# Binding the strands and loops of a DUF4183 domain

This site, on a DUF4183 domain-containing protein from Bacillaceae, poses a mixed chemical problem. Its strands and loops present greasy side chains among polar groups, so a binder must cover nonpolar surface while replacing the hydrogen bonds that water supplies. All structures and effects described here are computed predictions, untested by experiment.

Target sequence: MRKSRFIQNGINYAPLLPPKGCQNIYPYLTPEKTTSILKTSTYQYVAFSDGLKRMFTNGDGSNEYSTSGIFSPDNVSYMNLFINAMLQPPFLYSVREGVLTLTSSDIPPAGTPIILQFVIIHQE

Starting 67-residue minibinder: GESEEEKIVRVALEYLEKHGDLNPEPFEFSMKEFPNVQFQVIKDKNGDFFLLIRTPDGKTFAVKLKQ

The predicted pose of the binder on its target:
Amino acid sequence: MRKSRFIQNGINYAPLLPPKGCQNIYPYLTPEKTTSILKTSTYQYVAFSDGLKRMFTNGDGSNEYSTSGIFSPDNVSYMNLFINAMLQPPFLYSVREGVLTLTSSDIPPAGTPIILQFVIIHQE
Amino acid sequence: GESEEEKIVRVALEYLEKHGDLNPEPFEFSMKEFPNVQFQVIKDKNGDFFLLIRTPDGKTFAVKLKQ
């Protein structure tokens, strides 16, 4: 049914549908009626800043705290970067396989934890 | 009956429905009903939105959100 033509007398929606007159122009988050809980796999790369460098490679990772190297963004569903436990917006860094580069104006102080978290959502 | 995981999901989705807005960046939140559970809304590389949930025992799971 074309929504803008109510049109001429206008076909009404079915009783199970909400009225259509006042839709917002912005998208809304709506839950699915039958919600599927999906499995995830989560990995983390952990390094500690030296106070100087912006580029971190797989070799810079802490073997004690890391569960992975640095994945390619193409191979994961989502990434989070935490610096001193603060979530970083995506425009402040870049990632390619084996390399994390910080592009912010400030360099984290020496000893600051840098955690790059990778999330894989399994949609089966 | 409703599992604990299903209860967590139901309450969190009701909260998100009341807000109605999409955040342009990923964000995290907490709920008083589940003080030790971490919630995060994310947008994956395909543009799909998910609610990520981490329970205090370290388990993580996800629920797909529709736009």
């Amino acid at each position: 049914m074309r929504k803008s033509r109510f049109i001429q007398n206008g076909i009404n929606y079915a009783p199970l549908l909400p009225p259509k007159g006042c839709q917002n122009i912005y998208p809304y988050l709506t839950p699915e009626k039958t919600t599927s809980i999906l499995k995830t796999s989560t990995y983390q790369y952990v390094a500690f800043s030296d106070g100087l460098k912006r580029m971190f490679t797989n070799g810079d990772g802490s073997n004690e705290y890391s569960t992975s190297g640095i994945f390619s963004p193409d191979n994961v569903s989502y990434m989070n970067l935490f610096i001193n436990a603060m979530l970083q917006p995506p425009f402040l860094y870049s990632v390619r396989e084996g390399v994390l580069t910080l592009t912010s104006s400030d360099i984290p102080p020496a000893g600051t934890p840098i955690i790059l978290q990778f999330v894989i959502i399994h949609q089966e | 009956g409703e599992s604990e995981e299903e209860k967590i999901v139901r309450v969190a989705l009701e909260y998100l429905e009341k807000h109605g807005d999409l955040n342009p960046e990923p964000f995290e939140f907490s709920m008083k009903e589940f003080p030790n559970v971490q919630f995060q809304v994310i947008k994956d590389k395909n543009g799909d939105f998910f609610l990520l949930i981490r329970t205090p025992d370290g388990k993580t799971f996800a629920v797909k959100l529709k736009q």

The starting design is the first running best. Target residues are marked as such; all others belong to the binder.

## 1. Position 62

The first variant has glutamate in place of Ala62, a third-strand residue that pairs backbones with target Leu38 and rests against target Ile121. Due to this mutation, the predicted interaction is severely undermined. No reliable binding geometry emerges, probably because a larger side chain crowds the paired strands.

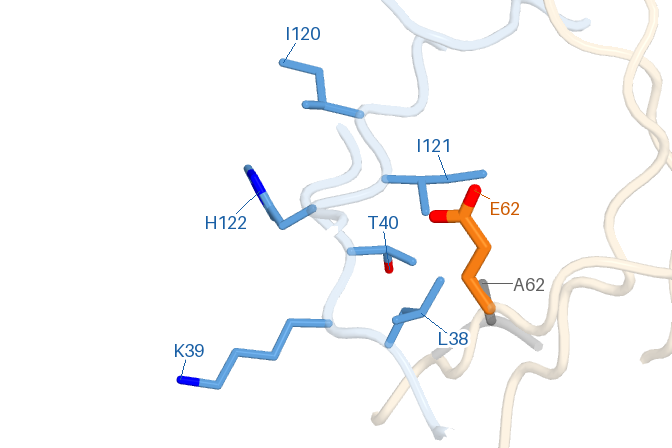
Glutamate in place of Ala62 near target Leu38 and Ile121, with the old side chain gray, the new one orange and target residues blue. In every panel, a dashed line is a polar contact in that particular model; the discussion ignores those that don't recur across predictions.

## 2. Positions 6, 42 and 45

Here aspartate stands in place of Glu6, serine of Ile42 and asparagine of Lys45. The originals respectively graze target Ile37, lie against target Tyr78, and hydrogen-bond to the backbone of target Asp74 and Val76. The predicted consequence is greatly weakened binding. The model finds no convincing placement; shorter side chains may fall short of their partners.

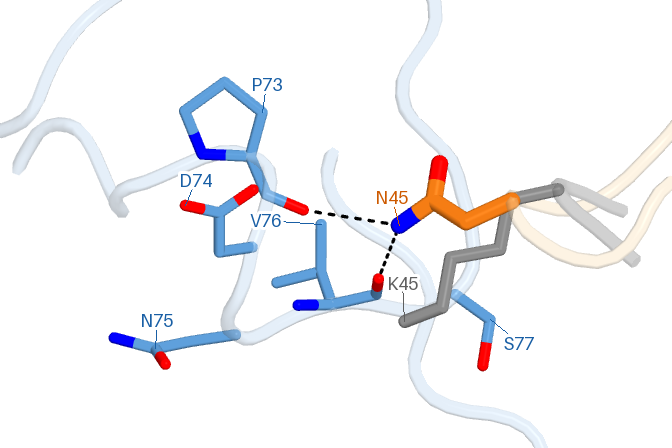
Asparagine in place of Lys45, near target Asp74 and Val76.

## 3. Positions 42, 60 and 62

This variant puts leucine in place of both Ile42 and Thr60, and glutamate in place of Ala62. Thr60 hydrogen-bonds to target Thr40. With these mutations, predicted affinity falls steeply. The complex is unresolved, and since Glu62 alone does as much, the leucines cannot be judged.

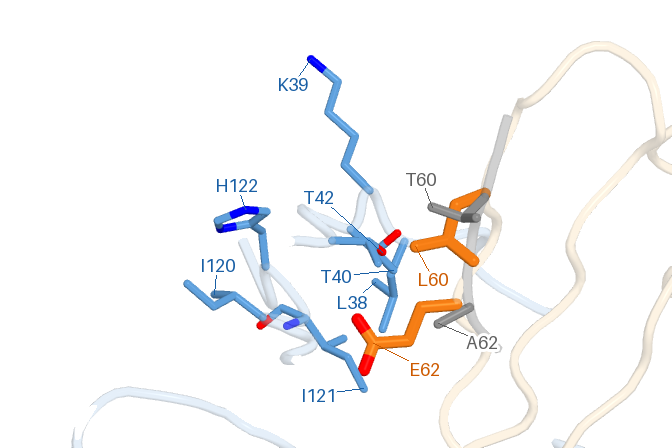
Leucine in place of Thr60 and glutamate in place of Ala62, near target Leu38, Thr40 and Ile121.

## 4. Positions 13, 44 and 65

Methionine goes in place of Leu13, tyrosine of Asp44 and isoleucine of Leu65, whose respective partners are target Pro31, Ser77 and Leu29. Due to these mutations, the modelled interaction is badly undermined. No dependable structure results; the bulky tyrosine is one suspect.

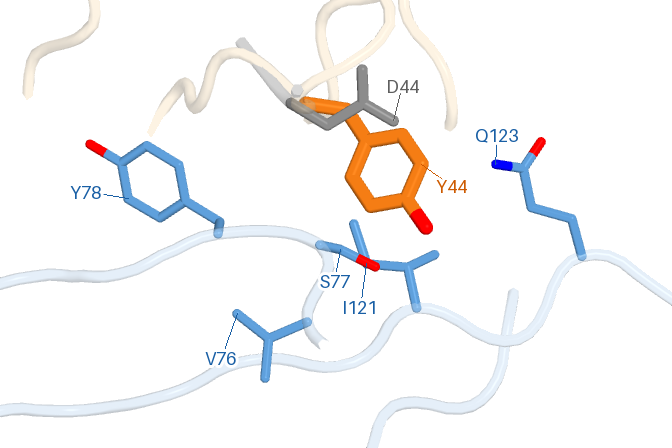
Tyrosine in place of Asp44, near target Ser77 and Tyr78.

## 5. Positions 20, 45 and 65

Next come leucine in place of Gly20, tryptophan of Lys45 and tyrosine of Leu65. These loop residues respectively brush target Pro27 and Tyr28, bond to target backbone, and touch target Leu29. The computed consequence is much weaker binding. Placement is uncertain, and either added bulk or the missing lysine amine could be responsible.

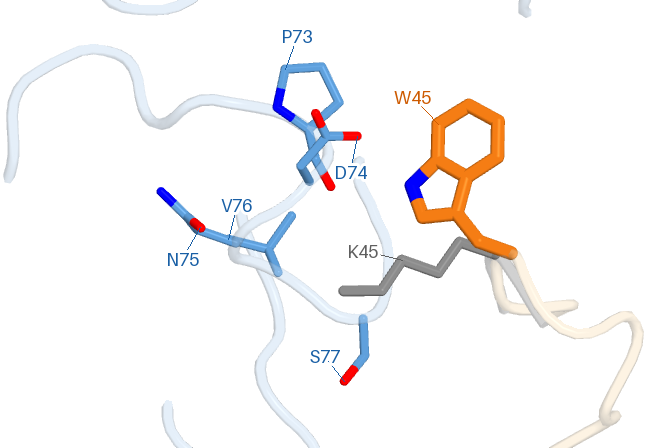
Tryptophan in place of Lys45, near target Asp74 and Val76.

## 6. Positions 50, 61 and 62

This variant has methionine in place of Phe50, histidine of Phe61 and arginine of Ala62. Phe50 covers target Leu38, Ile121 and Gln123, while Phe61 meets target Ile37. With these mutations, expected affinity falls sharply. No trustworthy arrangement appears; crowding at 62 and poorer nonpolar packing may both contribute.

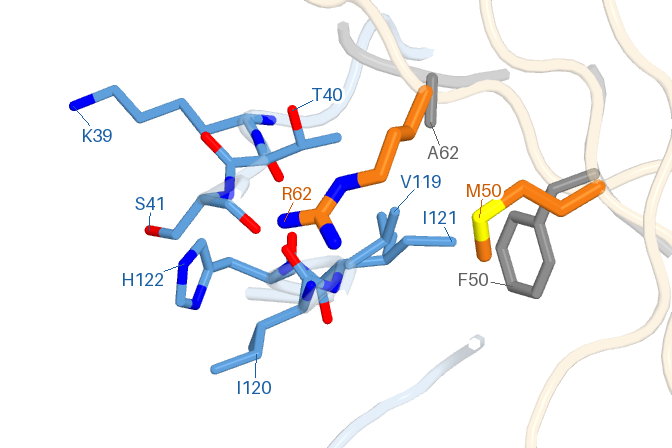
Arginine in place of Ala62 and methionine in place of Phe50, near target Val119 and Ile121.

## 7. Position 25

Lysine goes in place of Glu25, a loop residue without a lasting target contact. Due to its single mutation this variant reverses a charge, yet the predicted interaction is essentially undisturbed. Lys25 finds no partner either, which likely explains the indifference, although Lys45 gains a backbone bond with target Ser77. Glu25 stays.

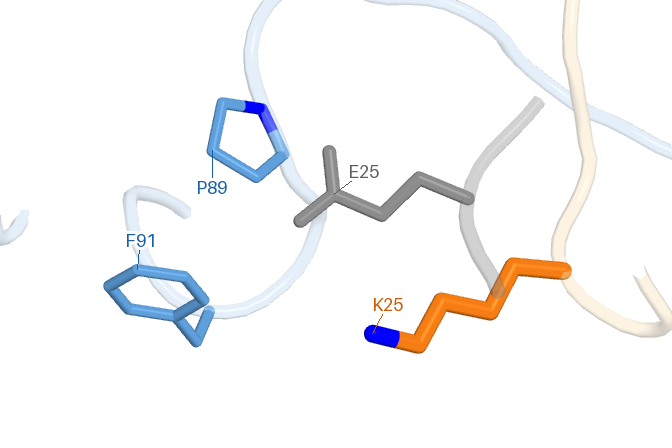
Lysine in place of Glu25, with target Pro89 and Phe91.

## 8. Position 17

Lysine stands in place of Glu17, a helix residue that skims target Leu29 and Pro31. The predicted consequence is roughly preserved binding. The binder shifts and Lys17 only grazes target Tyr28, apparently too little to matter. The mutation is not kept.

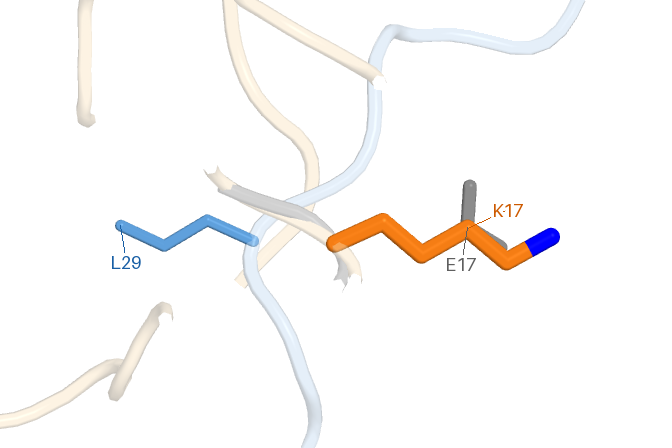
Lysine in place of Glu17, near target Leu29.

## 9. Position 60

Histidine goes in place of Thr60, which bonds to target Thr40 through both backbone and side chain. With this mutation, computed affinity stays about where it was. The backbone bond survives, while the side-chain bond disappears, as does that between Gln40 and target Asn80. The hydroxyl seems dispensable, but the running best is unchanged.

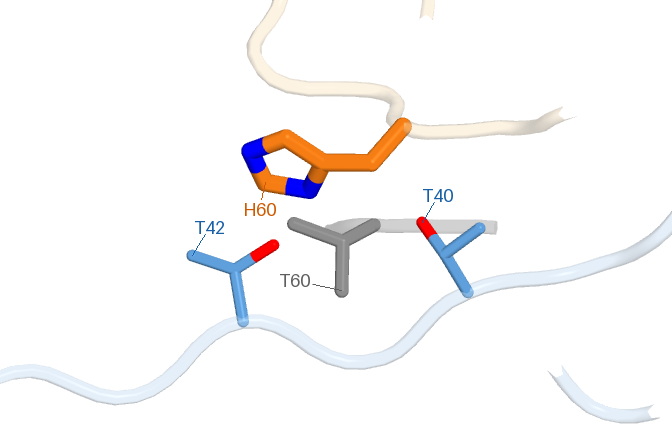
Histidine in place of Thr60, near target Thr40 and Thr42.

## 10. Position 28

Isoleucine goes in place of Glu28, a loop residue just reaching target Leu87. Due to this mutation, the predicted interaction is reinforced. Ile28 nestles against target Phe82 and Leu87, plausibly burying greasy surface that a carboxylate suits poorly. This variant becomes the running best.

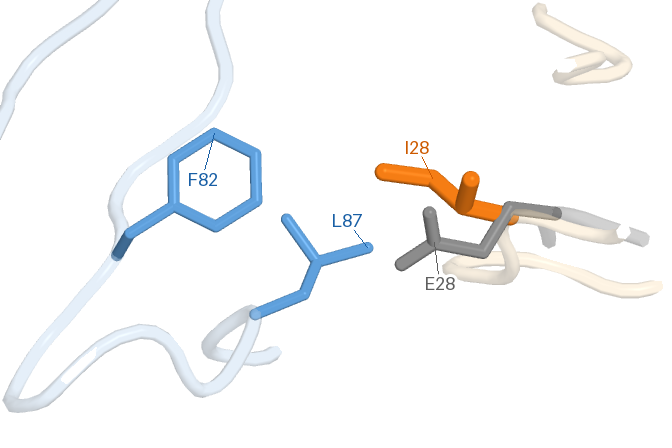
Isoleucine in place of Glu28, near target Phe82 and Leu87.

## 11. Positions 5, 45 and 62

Aspartate stands in place of Glu5, phenylalanine of Lys45 and glutamate of Ala62. Glu5 brushes target Ile37, and Lys45 now bonds to the backbone of target Val76. The modelled consequence is drastically weakened binding. No credible complex forms, and Glu62 again probably suffices as an explanation.

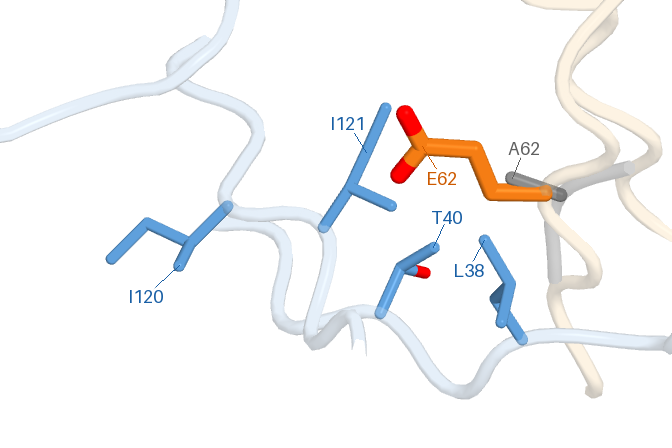
Glutamate in place of Ala62, near target Leu38 and Ile121.

## 12. Positions 17, 44 and 63

This variant has glutamine in place of Glu17, glutamate of Asp44 and leucine of Val63. Glu17 currently lacks a partner; the others touch target Ser77 and Thr35 respectively. With these mutations, predicted affinity falls. Glu44 hydrogen-bonds to target Ser77 and Leu63 adds target Ile37, but the binder moves, and Lys45 trades its bond to target Val76 for a salt bridge with target Asp74. The contacts do not clearly explain the decline.

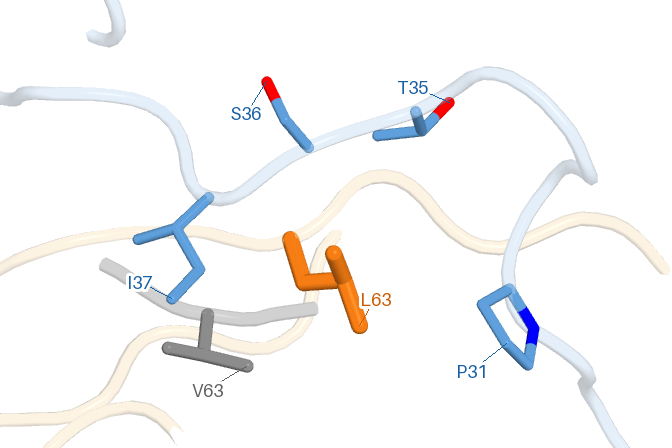
Leucine in place of Val63, near target Thr35 and Ile37.

## 13. Positions 17, 42 and 66

Lysine goes in place of Glu17, glutamate of Ile42 and histidine of Lys66. The last two lie against target Tyr78 and Glu32 respectively. Due to these mutations, the expected interaction is heavily undermined. The model cannot settle on a geometry. Lys17 was tolerated alone, so suspicion falls on the other two.

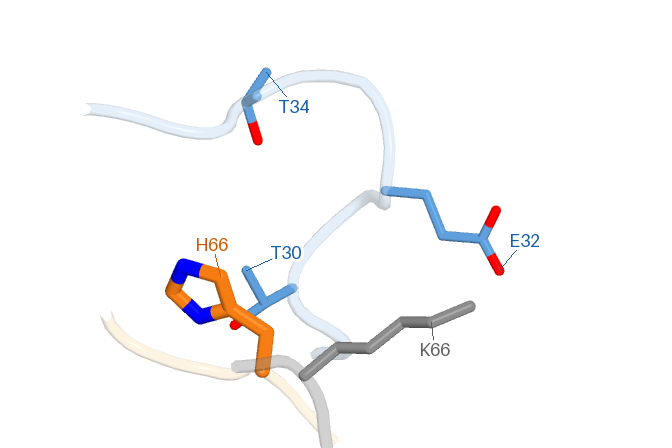
Histidine in place of Lys66, near target Thr30, Glu32 and Thr34.

## 14. Positions 9, 13 and 42

Here tryptophan stands in place of Val9, phenylalanine of Leu13 and serine of Ile42. Val9 contacts target Ile37, Leu13 currently has no steady partner, and Ile42 meets target Tyr78. The predicted consequence is far weaker binding. No reliable structure emerges; the rings may crowd the helix face while serine leaves a gap.

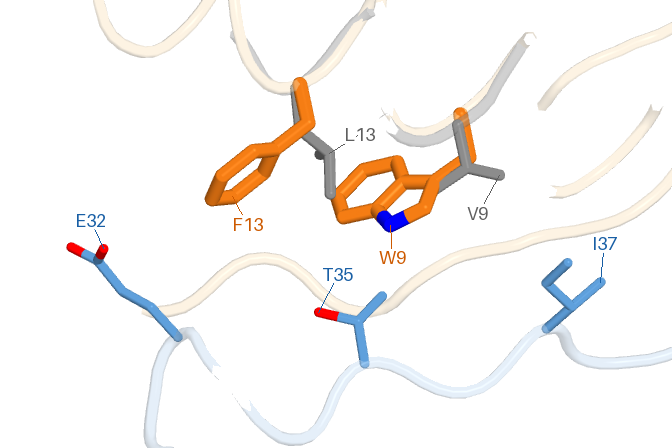
Phenylalanine in place of Leu13 and tryptophan in place of Val9, near target Thr35 and Ile37.

## 15. Positions 40, 45 and 54

Threonine goes in place of Gln40, leucine of Lys45 and glutamate of Arg54. The originals respectively bond to target Asn80, bond to target Val76 and skim target Gln117. With these mutations, modelled affinity falls a long way. Both hydrogen bonds vanish, and as the binder shifts Ile28 leaves target Phe82. These losses may add up.

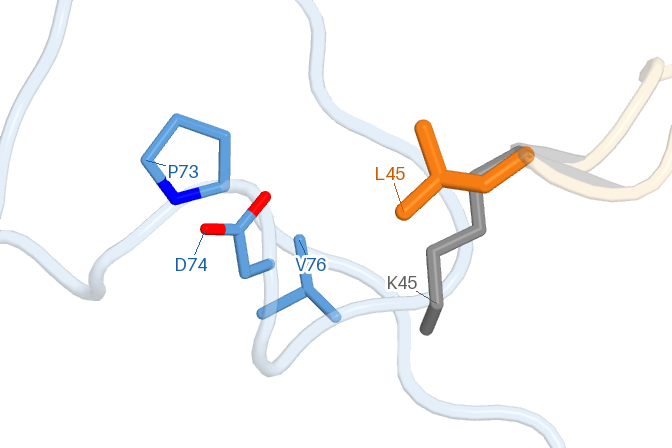
Leucine in place of Lys45, near target Pro73, Asp74 and Val76.

## 16. Positions 17, 26 and 43

This variant has lysine in place of Glu17, histidine of Pro26 and arginine of Lys43. Glu17 is unpartnered, while the others graze target Leu87 and Tyr78 respectively. The predicted consequence is strengthened binding, and this becomes the running best.

His26 and Arg43 touch the target only lightly. The binder repositions, however, bringing Lys17 onto target Pro31, Leu13 onto target Lys33, and Leu22 onto target Leu29 and Thr30. Closer packing along this loop may explain the gain, though no single mutation can be credited.

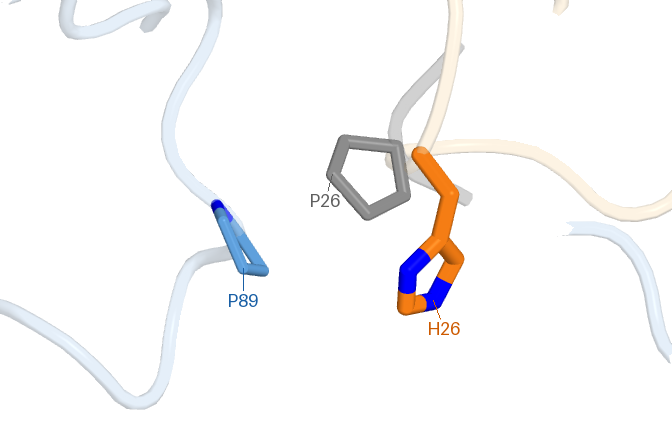
Histidine in place of Pro26, near target Pro89.

## 17. Position 6

Leucine goes in place of Glu6, which now lies against target Ile37. With this mutation, computed affinity falls. Leu6 keeps that contact, but the binder shifts, and Leu13, Lys17 and Leu22 lose their contacts with target Lys33, Pro31 and Leu29. That loss apparently outweighs a new salt bridge between Lys64 and target Glu32.

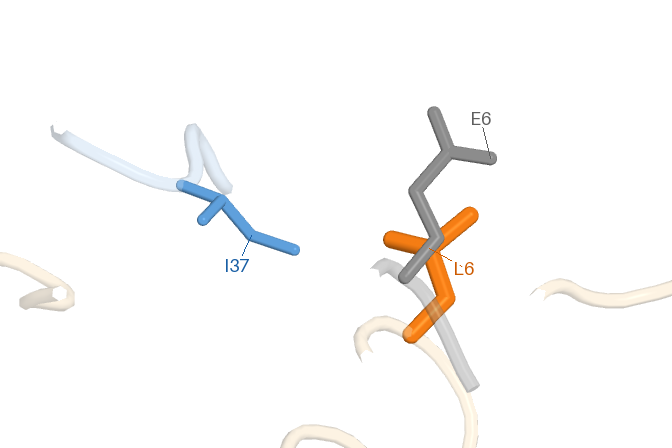
Leucine in place of Glu6, near target Ile37.

## 18. Positions 9, 16 and 42

Isoleucine stands in place of Val9, asparagine of Leu16 and methionine of Ile42, which touch target Ile37, Pro31 and Tyr78 respectively. Due to these mutations, the predicted interaction is greatly undermined. Asn16 bonds to the backbone of target Leu29, and Met42 also reaches target Ser77 and Ile121. Yet the same loop contacts disappear as in variant 17, a plausible part of the cost.

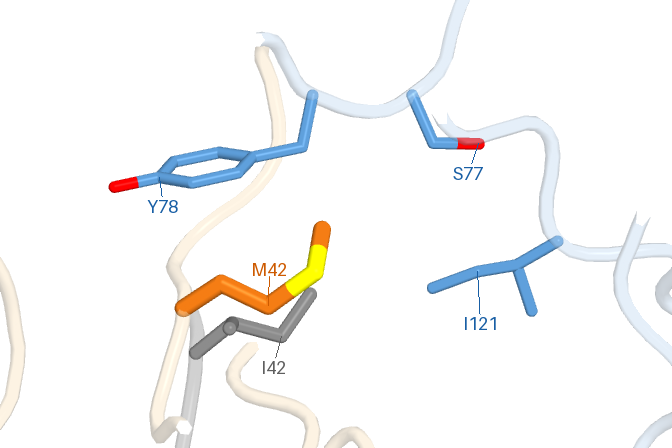
Methionine in place of Ile42, near target Ser77, Tyr78 and Ile121.

## 19. Position 62

Isoleucine goes in place of Ala62, still paired with target Leu38 and touching target Ile121. The modelled consequence is severely weakened binding, with no dependable placement. Since a nonpolar replacement fares as poorly as the charged ones, size is the likely constraint.

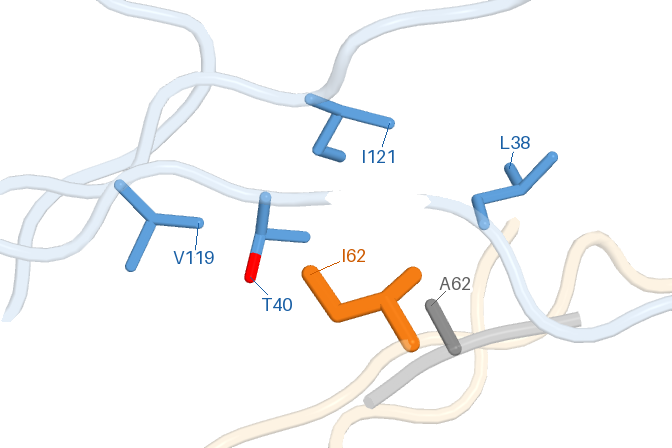
Isoleucine in place of Ala62, near target Leu38 and Ile121.

## The resulting design

The overall best is variant 16, carrying Lys17, His26, Ile28 and Arg43. Its interface is confidently modelled, and it is predicted to bind far better than the start.

Final sequence: GESEEEKIVRVALEYLKKHGDLNPEHFIFSMKEFPNVQFQVIRDKNGDFFLLIRTPDGKTFAVKLKQ

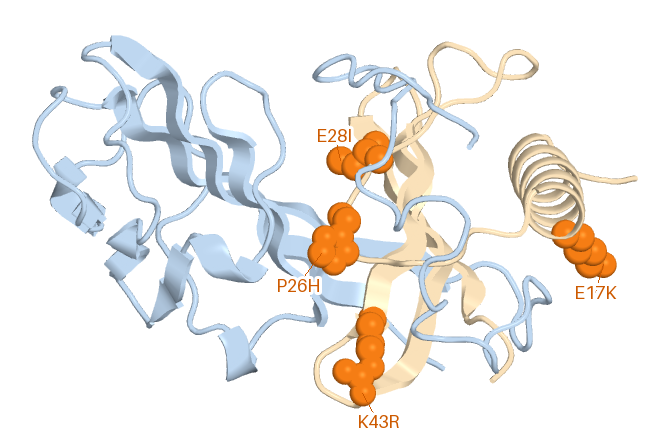
The final complex, with the target pale blue, the binder pale orange and the mutated side chains as orange spheres.

## What this target wants

The predictions favor a binder strand paired with target Leu38, with a small alanine at 62, and a nonpolar side chain at 28 against target Phe82 and Leu87. They also favor packing by Leu13, Leu16, Lys17 and Leu22 along the target loop from Leu29 to Lys33.

The best model retains Ile42 against target Tyr78, Phe50 over target Leu38 and Ile121, and Lys45 donating a hydrogen bond to target Val76. Every variant altering these three fares poorly, but always with other mutations present, so their individual importance is uncertain. Positions 25 and 60 each tolerate the one replacement tested alone.

The predictions argue against bulk at 62, leucine at 6, and added contacts that come at the expense of packing on the target loop.